Q: What are the two sequences?

A: The target is a nucleoid-associated protein from the Parcubacteria group: MSVFSKLKQFKDLRDQGKKLQDSLAGESATVNSGGVTLTMDGNFKLTGVAIDEDLLSPNRKEKLQNAIKDAHDDAIKKMQRIMASKMQEMGGMESLFGKK

The starting design is a 71-residue minibinder: SNLAEMFQLIFFPDPSKDPKASVKAAKKGLEDFLEESDDEEAKELAEKFKEIAEFAEDILEEIEEAEEEEN

This is the structural model for those sequences.
């Protein structure tokens, strides 16, 4: 197989990754854990943080820290599930294996 | 590591680094993710990314072989 044919296969692979990235661009995930609400976009960036007022006292510091960690874990998981759904909509990337 | 990082390594590797090494790092990260995660939907995505990483590695090896034959 020629180098040009293999370079095209690699470009096609990257094009499919770009399609997945673009399909995620309009998605966001919002989660709440322990009084912390996080919003995460399709690039896995936090775009919103809201903290319940009762977590803003000094004796709640550790509770707030744990809520942030838990909410971030939840947001990552939720966005990964959205990514899985988008990949399934694209046909699971099976066309990359030389069949369509 | 998370699946977003593995996605970047497979599809958009750092151009200053060997792309085959980036794909191999993604494979290792995906194997570790599959051993550690209890999220079945995320593990299904990780399995698909692992298949894609193996395909990408095969392409890159064939490109290297074709370039060596040309020389």

Q: Where do they meet?

A: Mostly on target helices. Binder helix 1 lies against the target's L13 to Q21 and Q80. Binder helix 3 runs from the target's R81, past M83, M87, M93 and F97, to F10, K6 and V3. Every structure and outcome here is computed, and none is measured. The best design so far serves as the parent sequence.

Q: The first change is F11G, in binder helix 1, where F11 touches the target's L13, G17 and M93. Does the variant bind more tightly than the parent sequence?

A: No, predicted binding is far weaker, and no reliable pose emerges. Glycine removes the ring and tends to destabilize helices, either of which could be responsible.

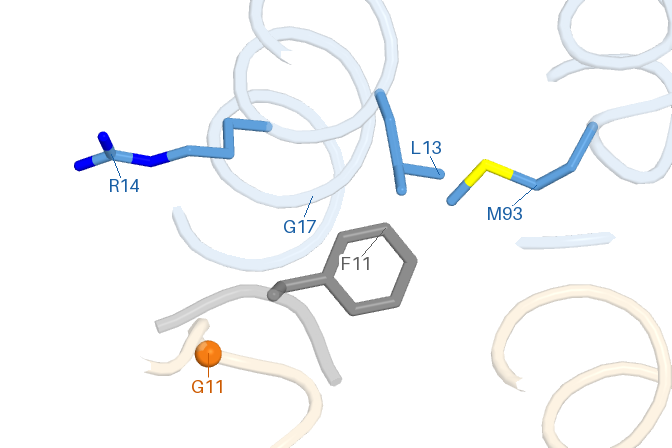
F11G laid onto the earlier pose near target L13, R14, G17 and M93, with the old side chain gray, the new residue orange and the target's residues blue. These views use one predicted model apiece and draw its polar contacts as dashes; the text goes by what most predictions agree on, which may be fewer bonds.

Q: In binder helix 3, L45 rests against the target's M83 and A84. Is the interaction likely to be reinforced by L45Y?

A: No, it is likely to be severely undermined. The model cannot place this binder with confidence. A broad, rigid ring probably does not fit so close to the target helix.

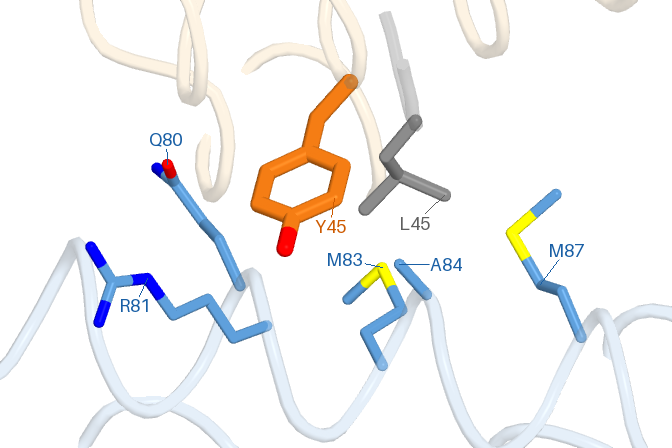
L45Y with target Q80, R81, M83, A84 and M87.

Q: Farther along that helix, I63 contacts the target's K6 and L7. Does I63E improve binding, or is it a liability?

A: It's a predicted liability. Glutamate only grazes L7, and the binder's F55 and A66 lose target L96 and V3. Despite the nearby lysine, this spot seems to favor a hydrophobic side chain.

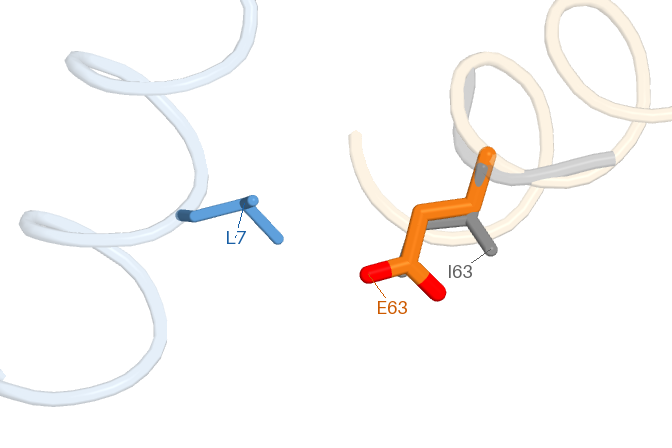
I63E beside target L7, with the old binder laid onto the new pose.

Q: Also in helix 3, F55 meets the target's L96 and F97, and I59 its K6, Q9 and F10. Is binding lost with F55K+I59A?

A: Yes, predicted binding declines. K55 keeps only F97, A59 keeps only F10, and the salt bridge from binder D39 to target R81 disappears. Reduced hydrophobic contact is a plausible cause, but the two changes cannot be separated.

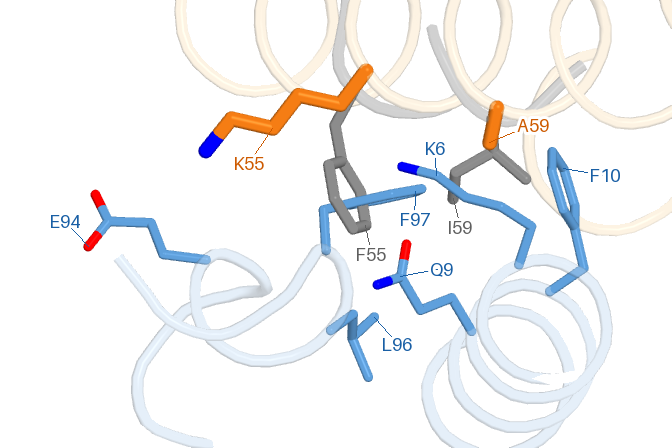
F55K+I59A with target K6, Q9, F10, E94, L96 and F97.

Q: Binder loop residue N2 brushes the target's I76 and Q80, while F49 in helix 3 lies against its M83 and M87. Does N2V+F49N bind more tightly?

A: No, modelled binding is much weaker, with no dependable pose. I suspect the small, polar asparagine suits the methionines poorly, though N2V may contribute.

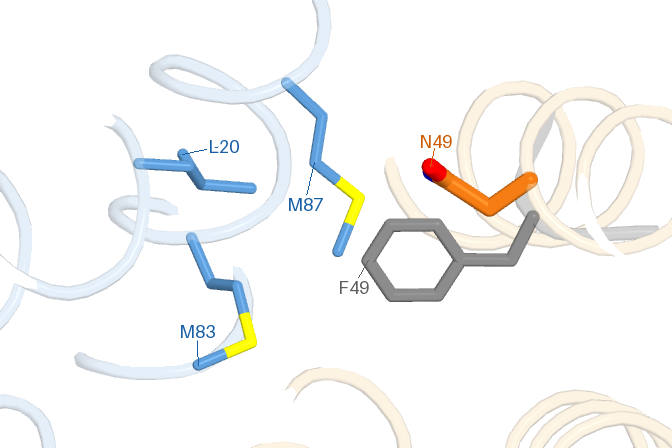
F49N with target L20, M83 and M87.

Q: K48, in binder helix 3, touches the target's M87. Is K48R likely to reinforce the interaction?

A: Yes, it is likely reinforced, and this becomes the parent sequence. R48 keeps M87 and adds a salt bridge to target E94. Arginine's longer reach and broad charged tip probably make that pairing possible.

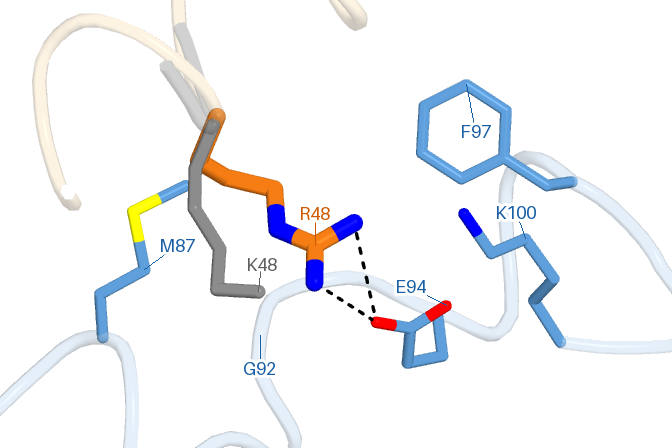
K48R with target M87, G92, E94, F97 and K100.

Q: Binder F11 now also hydrogen-bonds through the backbone to target R14, besides touching L13, G17 and M93. E70, in helix 3, skims target V3. Does F11L+E70K help or hurt?

A: It is predicted to hurt. L11 holds L13 and R14 but loses G17 and M93, and K70 finds no steady partner. Binder Q8 gains a hydrogen bond to target Q21, while L3 loses its backbone bond to target Q80. Leucine may cover too little surface, although this pair does not isolate it.

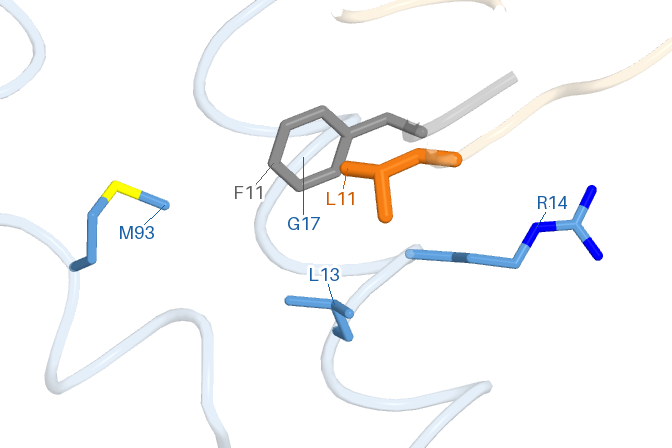
F11L with target L13, R14, G17 and M93.

Q: Binder loop residue F12 covers the target's G17, K18 and Q21, and I59 still meets K6, Q9 and F10. Is binding lost with F12L+I59A?

A: Yes, computed binding falls. L12 retains only Q21, and A59 only K6. The binder's I52 and F55 pick up target L13, but other contacts with M87, L96 and V3 go. Both side chains shrink, so either could be the cause.

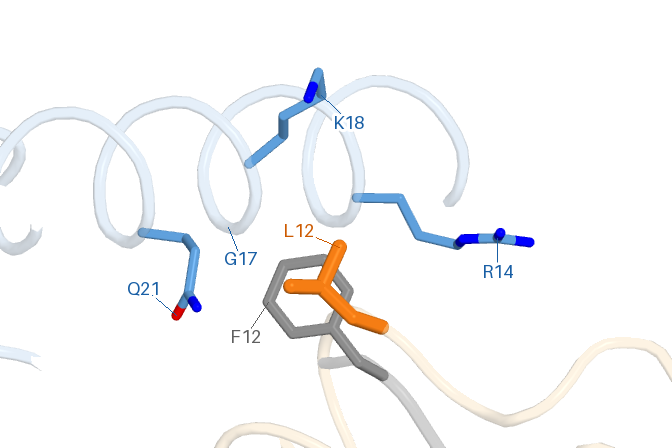
F12L with target R14, G17, K18 and Q21.

Q: In the parent sequence, binder L45 touches the target's M83, A84 and M87. Does L45F give tighter binding?

A: No, it is predicted to be far weaker. F45 keeps only A84, and the binder's L3, E41 and R48 lose contacts with Q80, R81 and M87. Since tyrosine also fares badly, the likely trouble is the ring itself, which may push the helices apart.

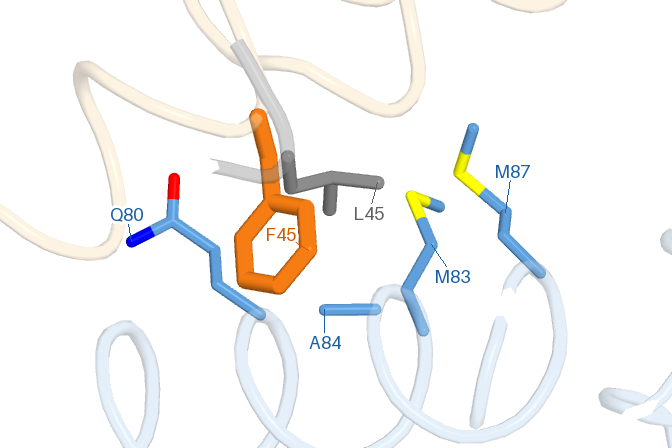
L45F with target Q80, M83, A84 and M87.

Q: A42, early in binder helix 3, hardly reaches the target's Q80. Is A42L likely to reinforce the interaction?

A: Yes, reinforcement is predicted, and the parent sequence now carries K48R+A42L. L42 nestles against target Q80 and R81, and binder F49 gains target L20, though I63 loses V3. Leucine appears to fill a gap: polar residues such as glutamine and arginine have hydrocarbon stems that offer packing surface.

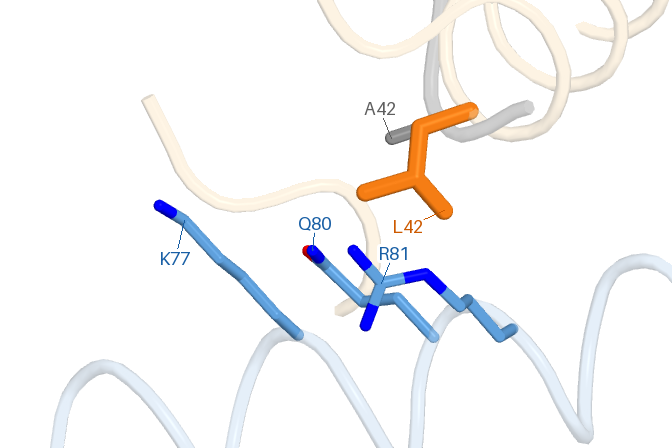
A42L with target K77, Q80 and R81.

Q: With L42 against the target's Q80 and R81, is L42M an improvement or a liability?

A: A large liability, by prediction. M42 touches the same two residues, but binder L45 loses target M83 and M87, and F49 loses L20. Leucine's branched shape may seat this part of the helix in a way that flexible methionine does not.

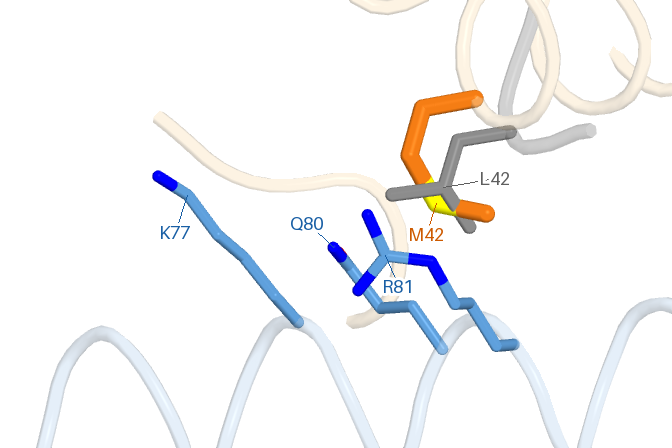
L42M with target K77, Q80 and R81.

Q: Next door, binder E41 lies against the target's R81 and A84. Is binding lost with E41Y?

A: No, predicted binding is preserved, without a clear gain, so the parent sequence stays. Y41 touches the same pair, which suggests that a negative charge is not needed here.

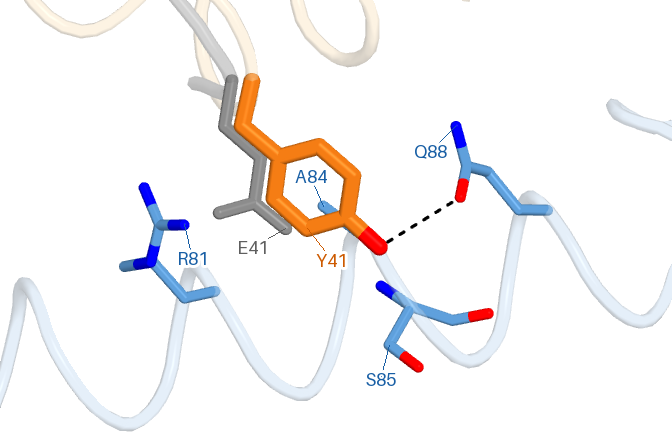
E41Y with target R81, A84, S85 and Q88.

Q: Binder F11 still sits on the target's L13, G17 and M93. Does the F11Y variant bind more tightly?

A: No, modelled binding is weaker. Y11 keeps L13 and G17 and hydrogen-bonds to target Q16 and, through the backbone, R14. However, it leaves M93, and binder F7 loses target Q21. The new polar contacts apparently do not repay the lost packing.

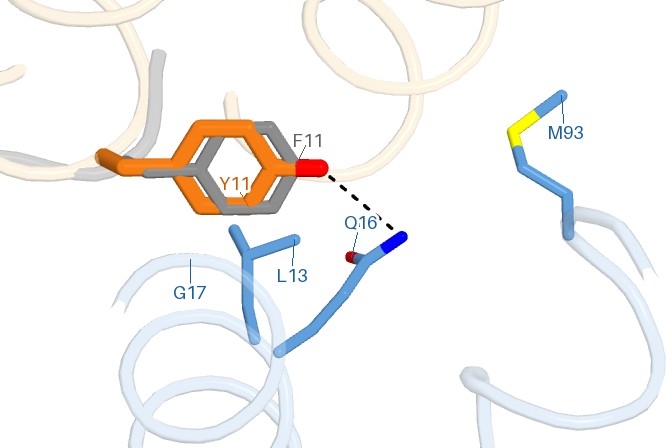
F11Y with target L13, Q16, G17 and M93.

Q: Is the interaction likely to be reinforced by I59Y, replacing the isoleucine against the target's K6, Q9 and F10?

A: No, it is likely to be badly undermined. Y59 touches K6, L7 and F10, and binder I52 gains L13, but L60, F55 and F49 lose target F10, L96 and L20. The bulky ring probably shifts helix 3, with effects several turns away.

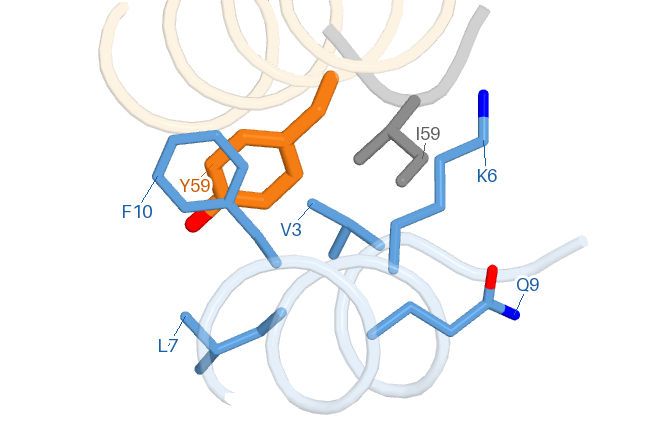
I59Y with target V3, K6, L7, Q9 and F10.

Q: What about F11W, at the binder position touching the target's L13, G17 and M93: improvement or liability?

A: The prediction is a severe liability. W11 keeps all three and adds backbone hydrogen bonds involving target L13 and R14, while binder F49 loses L20. These contacts hardly explain so large a drop. Smaller and larger replacements both fare poorly, suggesting a close fit to phenylalanine.

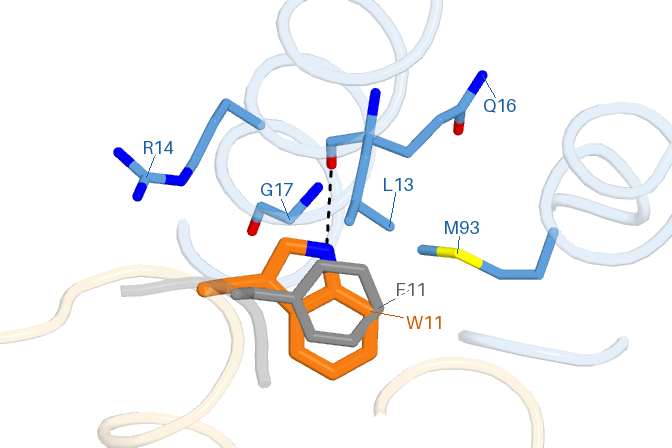
F11W with target L13, R14, Q16, G17 and M93.

Q: Binder E41 touches the target's R81 and A84, and F55 its L96 and F97. Is binding lost with E41I+F55Y?

A: No, a gain is predicted, and both changes join the parent sequence. I41 touches just R81. Y55 keeps both neighbors and adds a hydrogen bond to the backbone of target L96. That bond may help, as may isoleucine against the arginine's stem, but neither change can take sole credit.

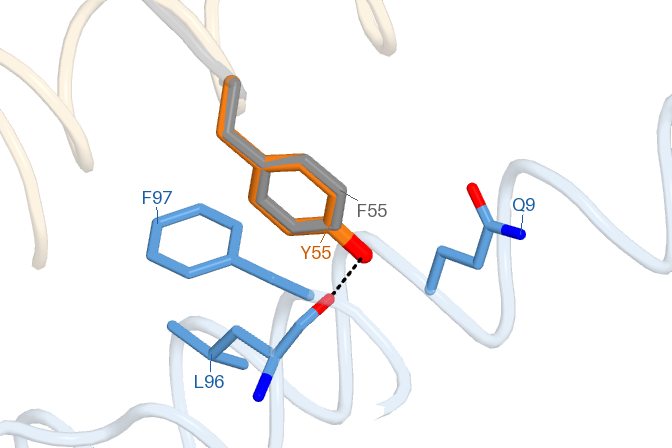
F55Y with target Q9, L96 and F97.

Q: Binder Y55 has that hydrogen bond and touches the target's L96 and F97. Does Y55V bind more tightly?

A: No, computed binding is essentially unchanged, and Y55 stays. V55 touches only F97, which the binder's E51 and I52 now also reach. They may compensate, so neither the ring nor its hydrogen bond looks essential.

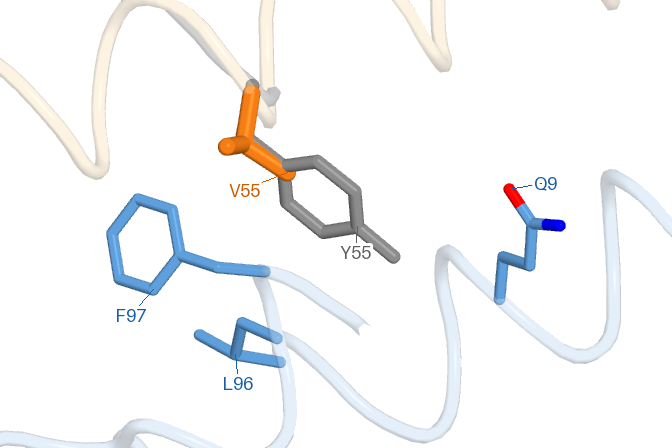
Y55V with target Q9, L96 and F97.

Q: Binder F49 spans the target's L20, M83 and M87. Is F49L likely to reinforce the interaction?

A: No, it is likely to be greatly undermined. L49 only brushes M87, and new contacts from binder I52 to F97 and Y55 to L13 do not make up for it. Being hydrophobic seems insufficient here, as leucine lacks the ring's reach.

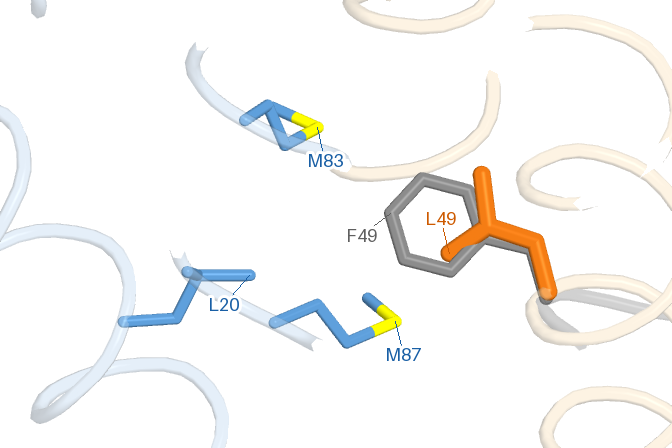
F49L with target L20, M83 and M87.

Q: Which design is best overall?

A: The one carrying E41I+A42L+K48R+F55Y, with a confidently modelled interface and far better predicted binding than the start. In it, R48 no longer pairs with target E94, but touches G92 and F97 and hydrogen-bonds to the G92 backbone.

Its sequence is: SNLAEMFQLIFFPDPSKDPKASVKAAKKGLEDFLEESDDEILKELAERFKEIAEYAEDILEEIEEAEEEEN

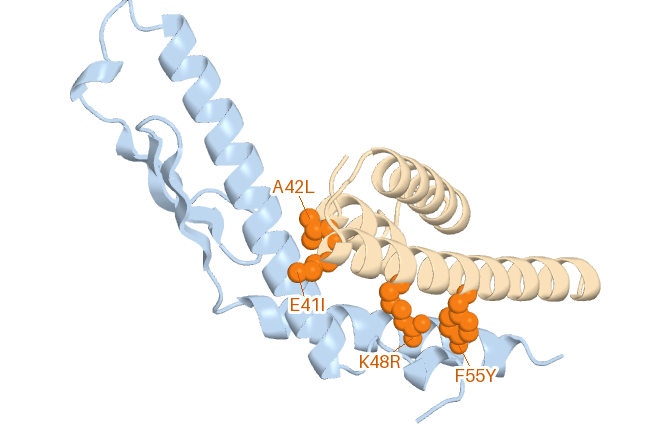
The whole final complex, with the target pale blue, the binder pale orange and side chains that differ from the start as orange spheres.

Q: What does this target want from a binder?

A: The predictions favor hydrophobic side chains of closely matched shape. That means phenylalanine at binder position 11, over target L13, G17 and M93, and at 49, across L20, M83 and M87. Leucine suits 42, against Q80 and R81, and 45, against M83, A84 and M87. Isoleucine suits 59 and 63, along the target's K6 to F10. Arginine is preferred to lysine at 48, and F12 looks worth keeping, on evidence from a paired change only. Positions 41 and 55 are more tolerant.

The predictions argue against rings at 45 and 59, methionine at 42, glutamate at 63, and the tested replacements at 11 and 49. They also caution against accepting an extra hydrogen bond at the expense of packing.